# Side-chain substitutions in a minibinder against a bacterial killer suppression protein

An arginine projects from a helix of the bacterial killer suppression protein, between a cluster of basic residues and a patch of small hydrophobic ones. The starting design, a 63-residue minibinder, met this arginine with acidic side chains and reached the surrounding surface with two helices and a strand. All structures and binding outcomes described here are predictions, with no affinity measurements behind them.

Target sequence: MVQISFKTKKLGATLNDIRLLERSYGSTCGRKIARRMAVLAAASSLADVPTTPPERRHQLSGDRDEQFSVDAEHPYRLIFEVANDPMPRLADGGIDLRKVTAIKILAVKDYH

Starting binder sequence: SEENLIVTVKLIYSSGKVVVVTMNMEQIRALMRKVAKGEAKDEEEAILYAMLRKLQKIREAAN

This is the structural model for those sequences.
């Protein structure tokens, strides 16, 4: 399973409690965020998290370089980074997703 | 050993609904397979996540 940590204690408390998820994001979005957390935690590595709907896992760039996104329920996404140390790298310097077994959740973002 | 673990989780929904589930490791692994196949319901996925979070904490405390 992929190990999950959180940028802040508050973010972790919210994402680990279905009642707080529902209060923060509404019943539908809160439950879909909980579903995405389960998919992330149950994966053997980040490579096993689908790039197709509904997850749409992809790597980000710019100010969020080497961070990742998965979709929860419109308009919300989960933003996270690799927590493996050292960073698992391919020969070309990219991240070797097959070896990513730890992540840190940075935010739940609203895409309006 | 980890094969002897029994994990209990409590989910409290905003409606006041309370779900308490206890699983051994075989049951947790079966639920993981169900989620991987896309066959799990929303509540089953929430239960799995809570189970895996407790497992992660147990593993961290053992080190």
């Amino acid at each position: 399973m992929v190990q999950i940590s959180f940028k802040t204690k508050k973010l972790g408390a919210t994402l680990n409690d279905i009642r707080l998820l529902e209060r923060s994001y509404g019943s539908t979005c809160g439950r879909k965020i909980a579903r995405r957390m389960a998919v992330l935690a149950a994966a053997s590595s980040l490579a096993d998290v689908p790039t197709t709907p509904p997850e749409r896992r992809h790597q980000l760039s710019g100010d969020r370089d080497e961070q990742f996104s998965v979709d929860a329920e419109h308009p919300y996404r989960l933003i996270f980074e690799v927590a493996n140390d050292p960073m698992p790298r391919l020969a070309d310097g990219g991240i070797d997703l097959r070896k990513v077994t730890a992540i840190k959740i940075l935010a739940v973002k609203d895409y309006h | 050993s980890e094969e002897n673990l029994i994990v209990t989780v409590k989910l409290i929904y905003s409606s006041g609904k309370v779900v308490v589930v206890t699983m051994n490791m075989e049951q947790i692994r079966a639920l993981m397979r169900k989620v991987a196949k896309g066959e799990a319901k929303d509540e089953e996925e929430a239960i799995l996540y809570a189970m895996l979070r407790k497992l992660q904490k147990i593993r961290e405390a053992a080190n």

Each variant was made by substituting binder residues in the best design so far and was compared with that design.

## Y13F/E45K

Binder Tyr13, in the first strand, lay against target Ile18, Glu22 and Arg31, while Glu45, in the binder's second helix, formed a salt bridge with target Arg35. The Y13F/E45K variant was predicted to perform far worse than the starting design. No reliable binding pose emerged. Lysine may have been repelled by Arg35, although the substitutions were not separated here.

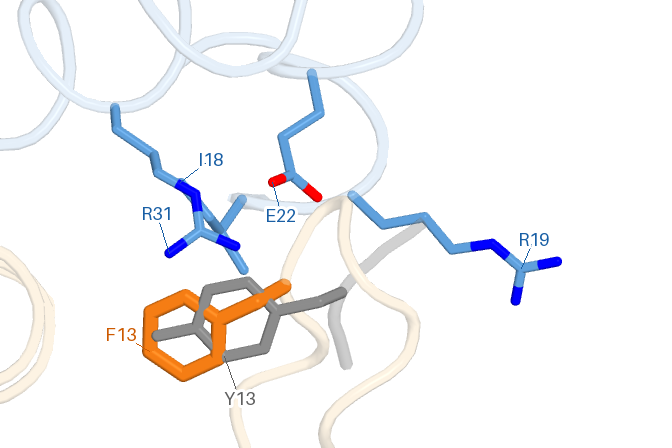
Y13F overlaid on the earlier pose, with the old side chain gray, the new one orange, and target Ile18, Arg19, Glu22 and Arg31 blue. In every panel, a dashed line is a polar contact in that particular model; the text goes by what most predictions agree on, which may be fewer bonds.

## L11F

Leu11, in the binder's first strand, touched target Ile18. Relative to the starting design, L11F made the predicted interaction much weaker. The binder could not be placed with confidence; perhaps a rigid aromatic ring did not fit the space that leucine had occupied.

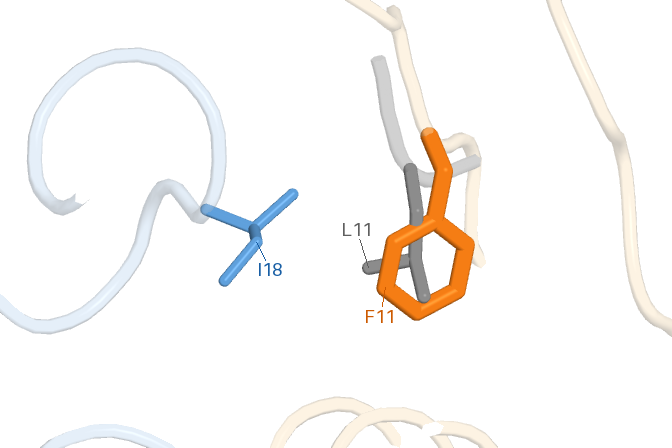
L11F overlaid on the earlier pose beside target Ile18.

## S14Y/L52V

Binder loop residue Ser14 hydrogen-bonded to target Glu22, and Leu52, in the binder's second helix, rested on target Met1, Ala41 and Ala42. The computed effect of S14Y/L52V on binding was strongly detrimental. The pose became uncertain. Tyrosine may have crowded the loop, or the shorter valine may have left the alanines uncovered.

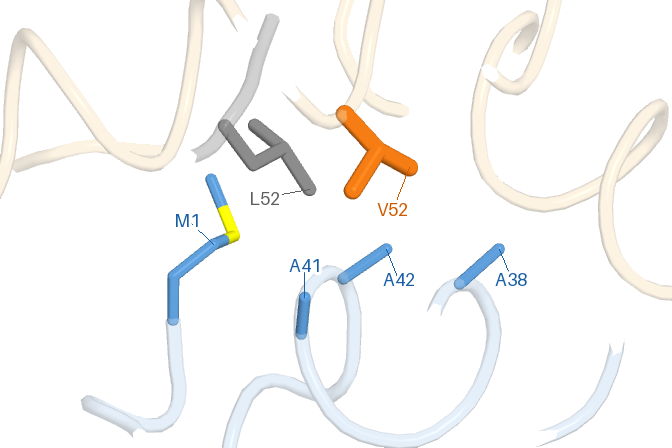
L52V with target Met1, Ala38, Ala41 and Ala42.

## L11N/Y13W

Binder Leu11 and Tyr13 shared target Ile18, with the tyrosine also reaching Glu22 and Arg31. Against the target, L11N/Y13W was predicted to perform much worse than the starting design. No dependable complex resulted. A polar amide beside isoleucine and a bulkier ring could each have disturbed this hydrophobic contact.

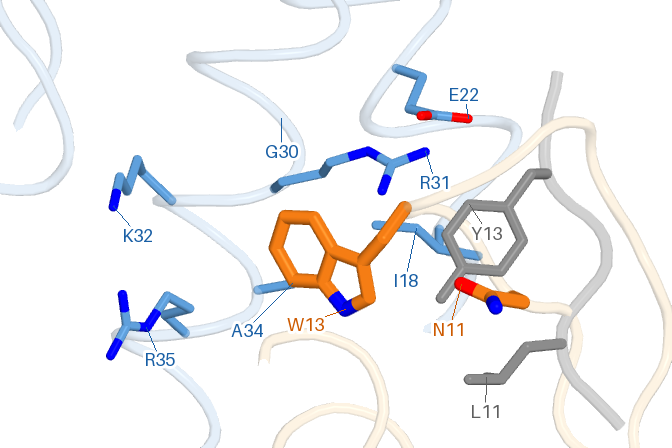
L11N/Y13W overlaid on the earlier pose near target Ile18, Glu22 and Arg31.

## D42T/Y49F

In the binder's second helix, Asp42 formed salt bridges with target Lys32 and Arg35, while Tyr49 hydrogen-bonded to target Asn16 and lay over Met37, Ala38 and Ala41. D42T/Y49F made the modelled interaction far weaker. The binding mode was unresolved. Losing a negative charge beside basic residues was a plausible cause, though this pair could not establish it.

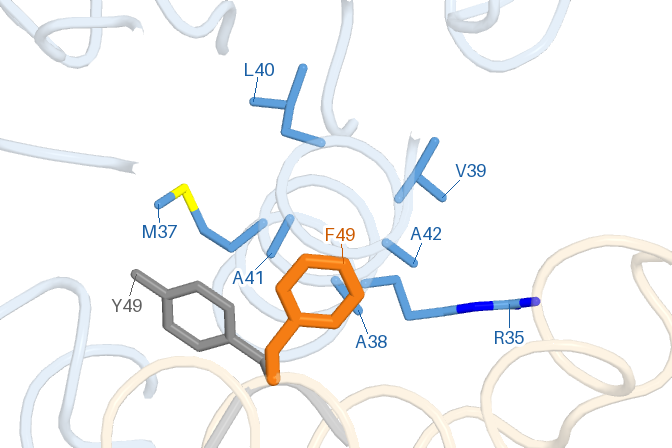
Y49F overlaid on the earlier pose near target Met37, Ala38 and Ala41.

## Y49L

Binder Tyr49, which spanned target Asn16, Met37, Ala38 and Ala41, was next replaced alone. The predicted effect of Y49L was detrimental, and the starting design was retained. The variant had no trustworthy pose, suggesting that leucine could not replace the broad face of an aromatic ring.

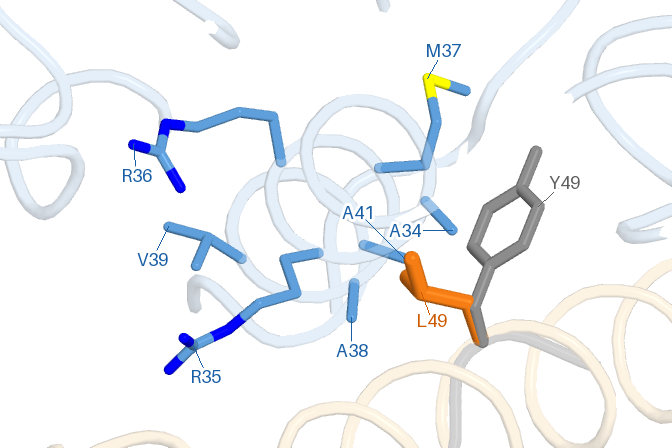
Y49L overlaid on the earlier pose near target Ala34, Met37, Ala38 and Ala41.

## A36M

Ala36, in the binder's first helix, made no consistent target contact. The A36M variant was predicted to perform far better than the starting design and became the best design so far.

Methionine reached target Val39, Ala42, Ala43 and Asp48. Binder Val35 also gained contact with target Val39, and the backbone of binder Ala40 hydrogen-bonded to target Arg35. The long, flexible side chain probably covered a mostly nonpolar patch beyond alanine's reach, helping to seat the helix and the following loop.

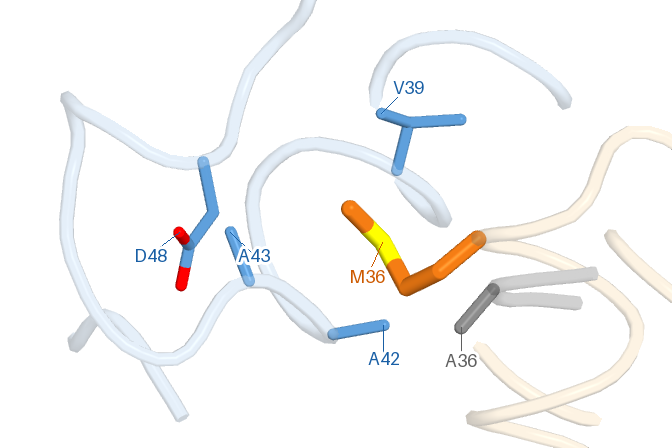
A36M with target Val39, Ala42, Ala43 and Asp48.

## V21S/K41S

Neither Val21, in the binder's second strand, nor Lys41, in the loop between its helices, steadily touched the target. Relative to the best design so far, V21S/K41S made the predicted interaction stronger, and both substitutions were kept. Ser21 still lacked steady contact, Ser41 only grazed target Arg35, and binder Leu11 left target Ile18. These contacts did not explain the gain, although removing a positive charge near Arg35 may have helped.

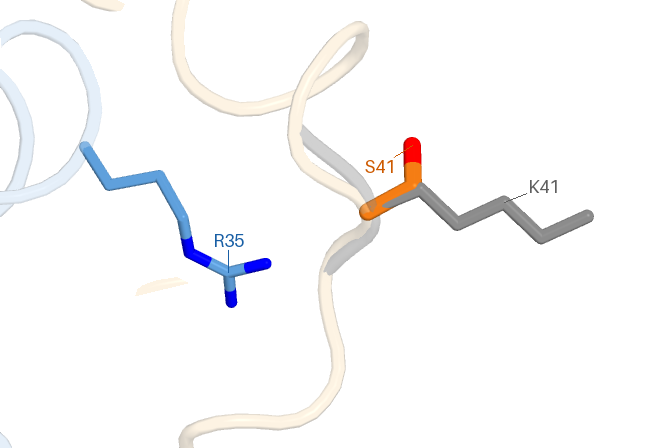
K41S with target Arg35.

## V7I/E45A

Val7, in the binder's first strand, had no regular target partner, whereas binder Glu45 packed and formed a salt bridge against target Arg35. The computed effect of V7I/E45A was favorable, and both were carried forward.

Ile7 remained outside the interface, and Ala45 still touched the arginine. Binder Leu11 regained target Ile18, and binder Asp42 settled against target Lys32. The salt bridge from position 45 thus appeared dispensable. Alanine may have allowed a closer fit, or isoleucine may have steadied the fold.

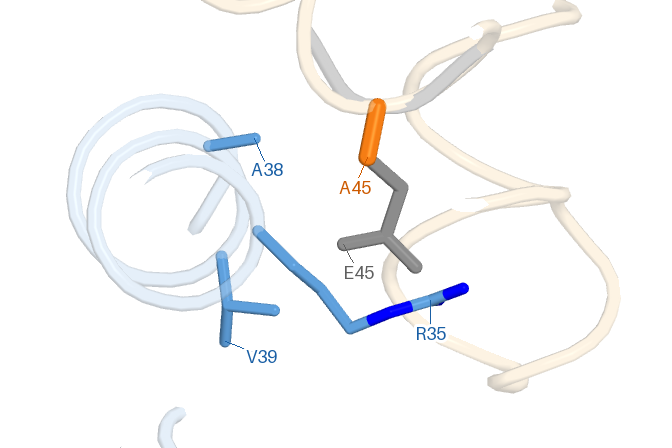
E45A with target Arg35, Ala38 and Val39.

## I12V/A40G

Binder strand residue Ile12 and loop residue Ala40 hydrogen-bonded through their backbones to target Arg19 and Arg35, respectively. The I12V/A40G variant was predicted to perform on par with the best design so far and was not kept. These bonds persisted, presumably because they required no particular side chain. The backbone of binder Glu39 also engaged target Arg35, while binder Val35 lost target Ala38 and Val39.

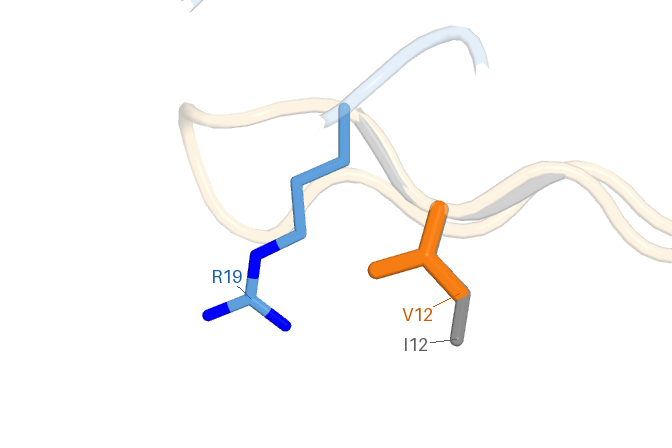
I12V with target Arg19.

## D42R/Y49R

Binder Asp42 sat among target Arg31, Lys32 and Arg35, and binder Tyr49 covered target Asn16, Met37, Ala38 and Ala41. D42R/Y49R made the predicted interaction much weaker and was discarded. No convincing pose remained. Charge repulsion at position 42 and burial of a charge at position 49 were both plausible causes.

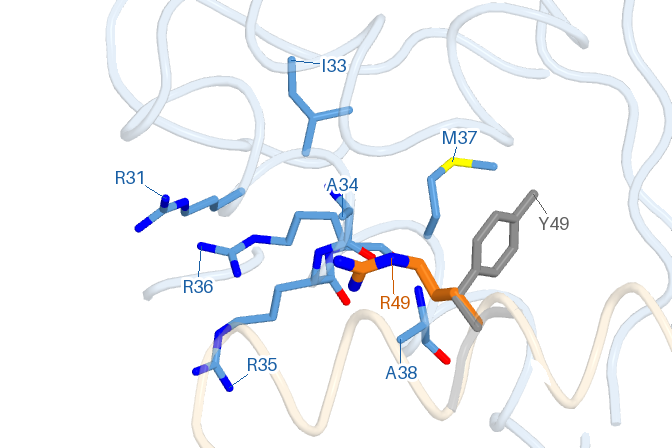
Y49R overlaid on the earlier pose near target Arg31, Arg35, Met37 and Ala38.

## Y13F

Binder Tyr13, still against target Ile18, Glu22 and Arg31, was changed alone. The modelled effect of Y13F was neutral, so tyrosine stayed. Phenylalanine kept Ile18 and Glu22 but lost Arg31, and binder Ser14 gained target Arg23. The hydroxyl seemed unnecessary, which pointed to E45K as the likelier liability in Y13F/E45K.

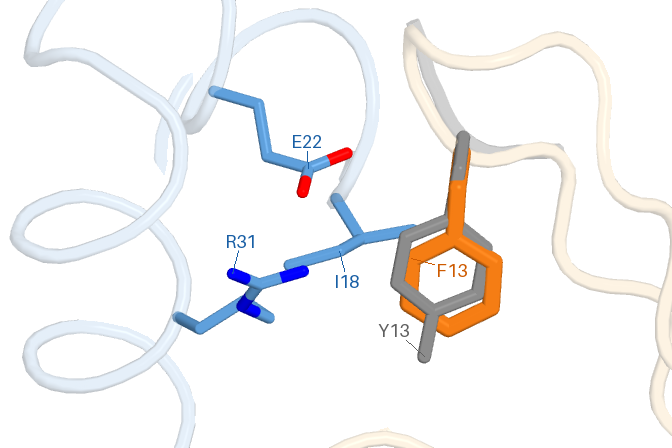
Y13F with target Ile18, Glu22 and Arg31.

## D42E/Y49F

Binder Asp42 paired with target Lys32 and Arg35, and binder Tyr49 hydrogen-bonded to target Asn16. The D42E/Y49F variant was predicted to perform about as well as the best design so far and was not adopted. Glu42 kept the salt bridge to Lys32 but not to Arg35. Phe49 preserved the ring's packing, while binder Arg53 took over hydrogen bonding to Asn16. An acid and an aromatic ring apparently sufficed, casting suspicion on threonine in D42T/Y49F, albeit in a different background.

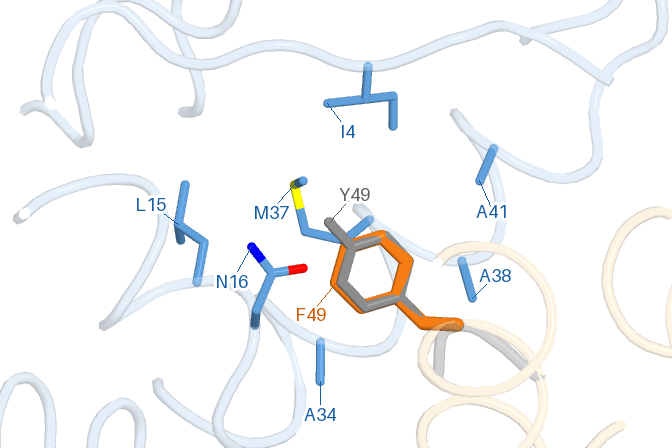
Y49F with target Asn16, Met37, Ala38 and Ala41.

## I12T/Y13F

Binder Ile12 paired with the backbone of target Arg19, and binder Tyr13 contacted target Ile18, Glu22 and Arg31. I12T/Y13F made the computed interaction neither stronger nor weaker and was set aside. All these contacts survived. Threonine, β-branched like isoleucine and valine, probably preserved the shape of the strand.

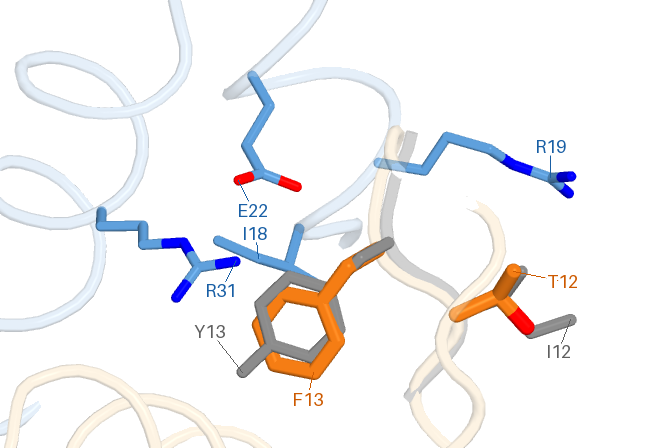
I12T/Y13F with target Ile18, Arg19, Glu22 and Arg31.

## L52F/L55Y

Leu52 and Leu55, in the binder's second helix, both touched target Met1, and the former also met Ala41 and Ala42. The predicted effect of L52F/L55Y was detrimental, so the leucines stayed. The rings kept the same partners, but binder Gln56 lost its contact with target Gln3 and its hydrogen bond to the backbone of target Ile4. Added bulk may have pushed this end of the helix outward.

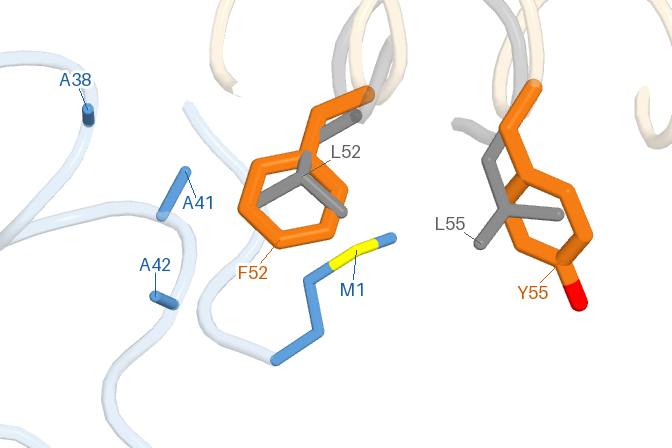
L52F/L55Y with target Met1, Ala38, Ala41 and Ala42.

## S14N/L55F

Binder Ser14 bonded to target Glu22 through both backbone and side chain, while binder Leu55 lay against target Met1. The S14N/L55F variant was predicted to roughly match the best design so far and was not retained. Asn14 kept the backbone bond but turned its side-chain bond to target Arg23, perhaps an even exchange. Phe55 still touched Met1, suggesting that position 55 had room for a ring.

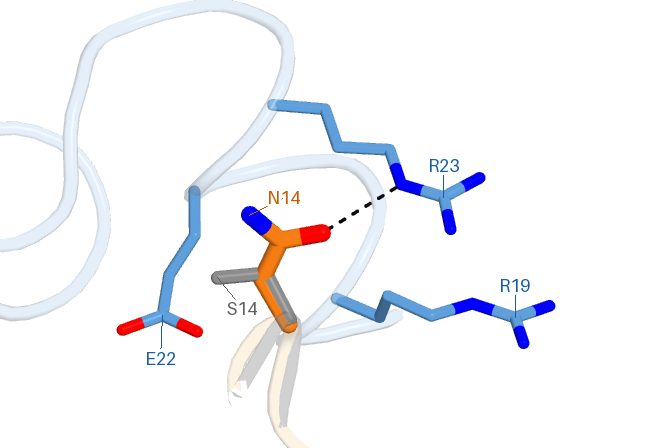
S14N with target Arg19, Glu22 and Arg23.

## A40E

Binder Ala40 held target Arg35 through its backbone. A40E left the modelled interaction about as strong as before and was not carried forward. Glutamate added packing and a salt bridge with the arginine, but binder Leu11 and Asp42 no longer packed against target Ile18 and Lys32, respectively. Those losses, or the cost of stripping water from the charges, may have offset the new bridge.

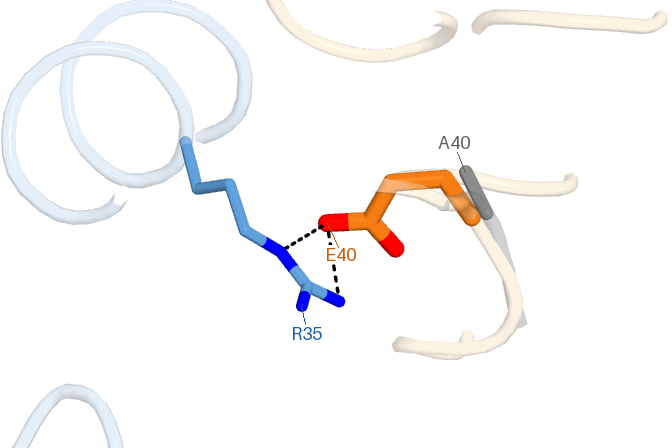
A40E with target Arg35.

## A45K/R53K

In the binder's second helix, Ala45 touched target Arg35, while Arg53 lay against target Phe6 and hydrogen-bonded to the backbone of target Ile4. The computed effect of A45K/R53K was unfavorable, and neither was kept.

Lys45 packed against target Arg35 and Ala38, bringing like charges together, and Lys53 kept the hydrogen bond but lost Phe6. Binder Met32 and Asp42 gained packing, whereas binder Leu11, Tyr13 and Ala40 lost target Ile18, Glu22 and Arg35, respectively. Repulsion at position 45 would agree with Y13F/E45K, but losing arginine's flat contact with Phe6 could also have contributed.

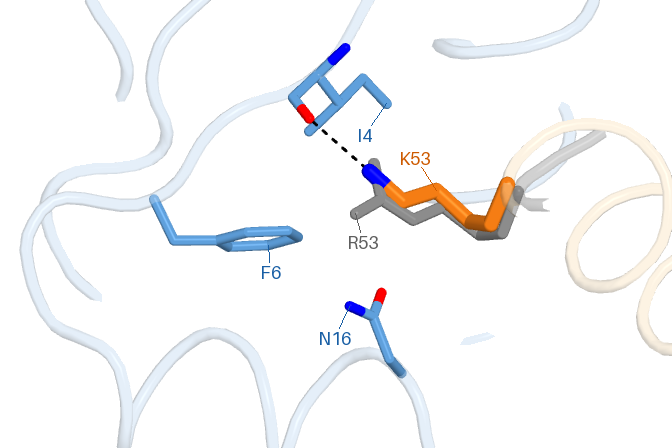
R53K with target Ile4, Phe6 and Asn16.

## Y49F

Binder Tyr49 hydrogen-bonded to target Asn16 and covered Met37, Ala38 and Ala41. The Y49F variant was predicted to perform on par with the best design so far, which remained unchanged. Phenylalanine retained the packing, and binder Arg53 again supplied a hydrogen bond to Asn16. Together with Y49L, this suggested that the ring mattered more than its hydroxyl.

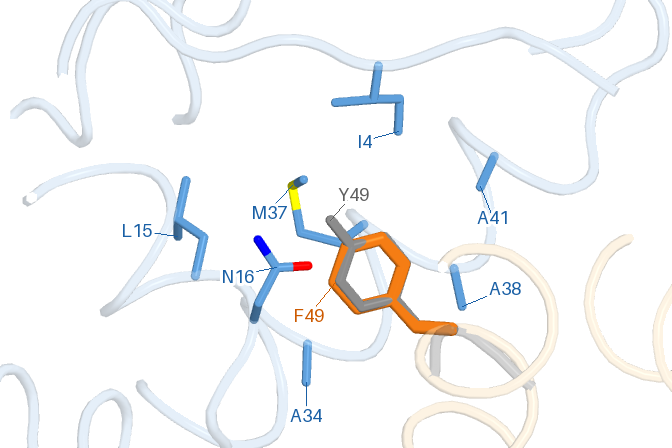
Y49F with target Leu15, Asn16, Met37, Ala38 and Ala41.

## V7I/V21S/A36M/K41S/E45A

The best design overall combined these five substitutions. It had a confidently modelled interface and was predicted to bind far better than the starting design.

Final binder sequence: SEENLIITVKLIYSSGKVVVSTMNMEQIRALMRKVMKGEASDEEAAILYAMLRKLQKIREAAN

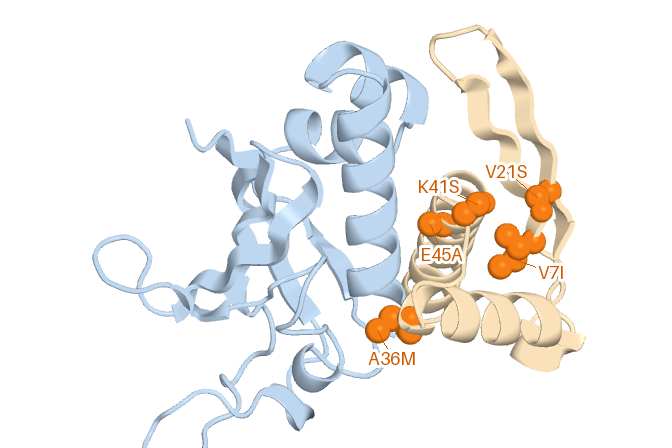
The final complex, with the target pale blue, the binder pale orange and the side chains changed from the start as orange spheres.

The predictions favored a binder that covered the target's nonpolar surface from Met37 to Ala43, using methionine at binder position 36, tyrosine or phenylalanine at 49 and, less certainly, leucine at 52. Target Ile18 was best served by leucine at binder position 11 and tyrosine or phenylalanine at 13. Near the target's basic cluster, the favored designs had an acid at 42 and alanine at 45, while binder Arg53 and Gln56 held the target's N-terminal strand. Binder positions 12 and 40 bonded through their backbones and tolerated the replacements tried.

The predictions argued against phenylalanine at binder position 11 and leucine at 49. From paired substitutions only, they also disfavored positive charge at 42, 45 or 49 and enlargement of 52 and 55 together. Covering more of the hydrophobic patch brought the largest predicted gain, whereas an extra salt bridge to target Arg35 brought no clear benefit.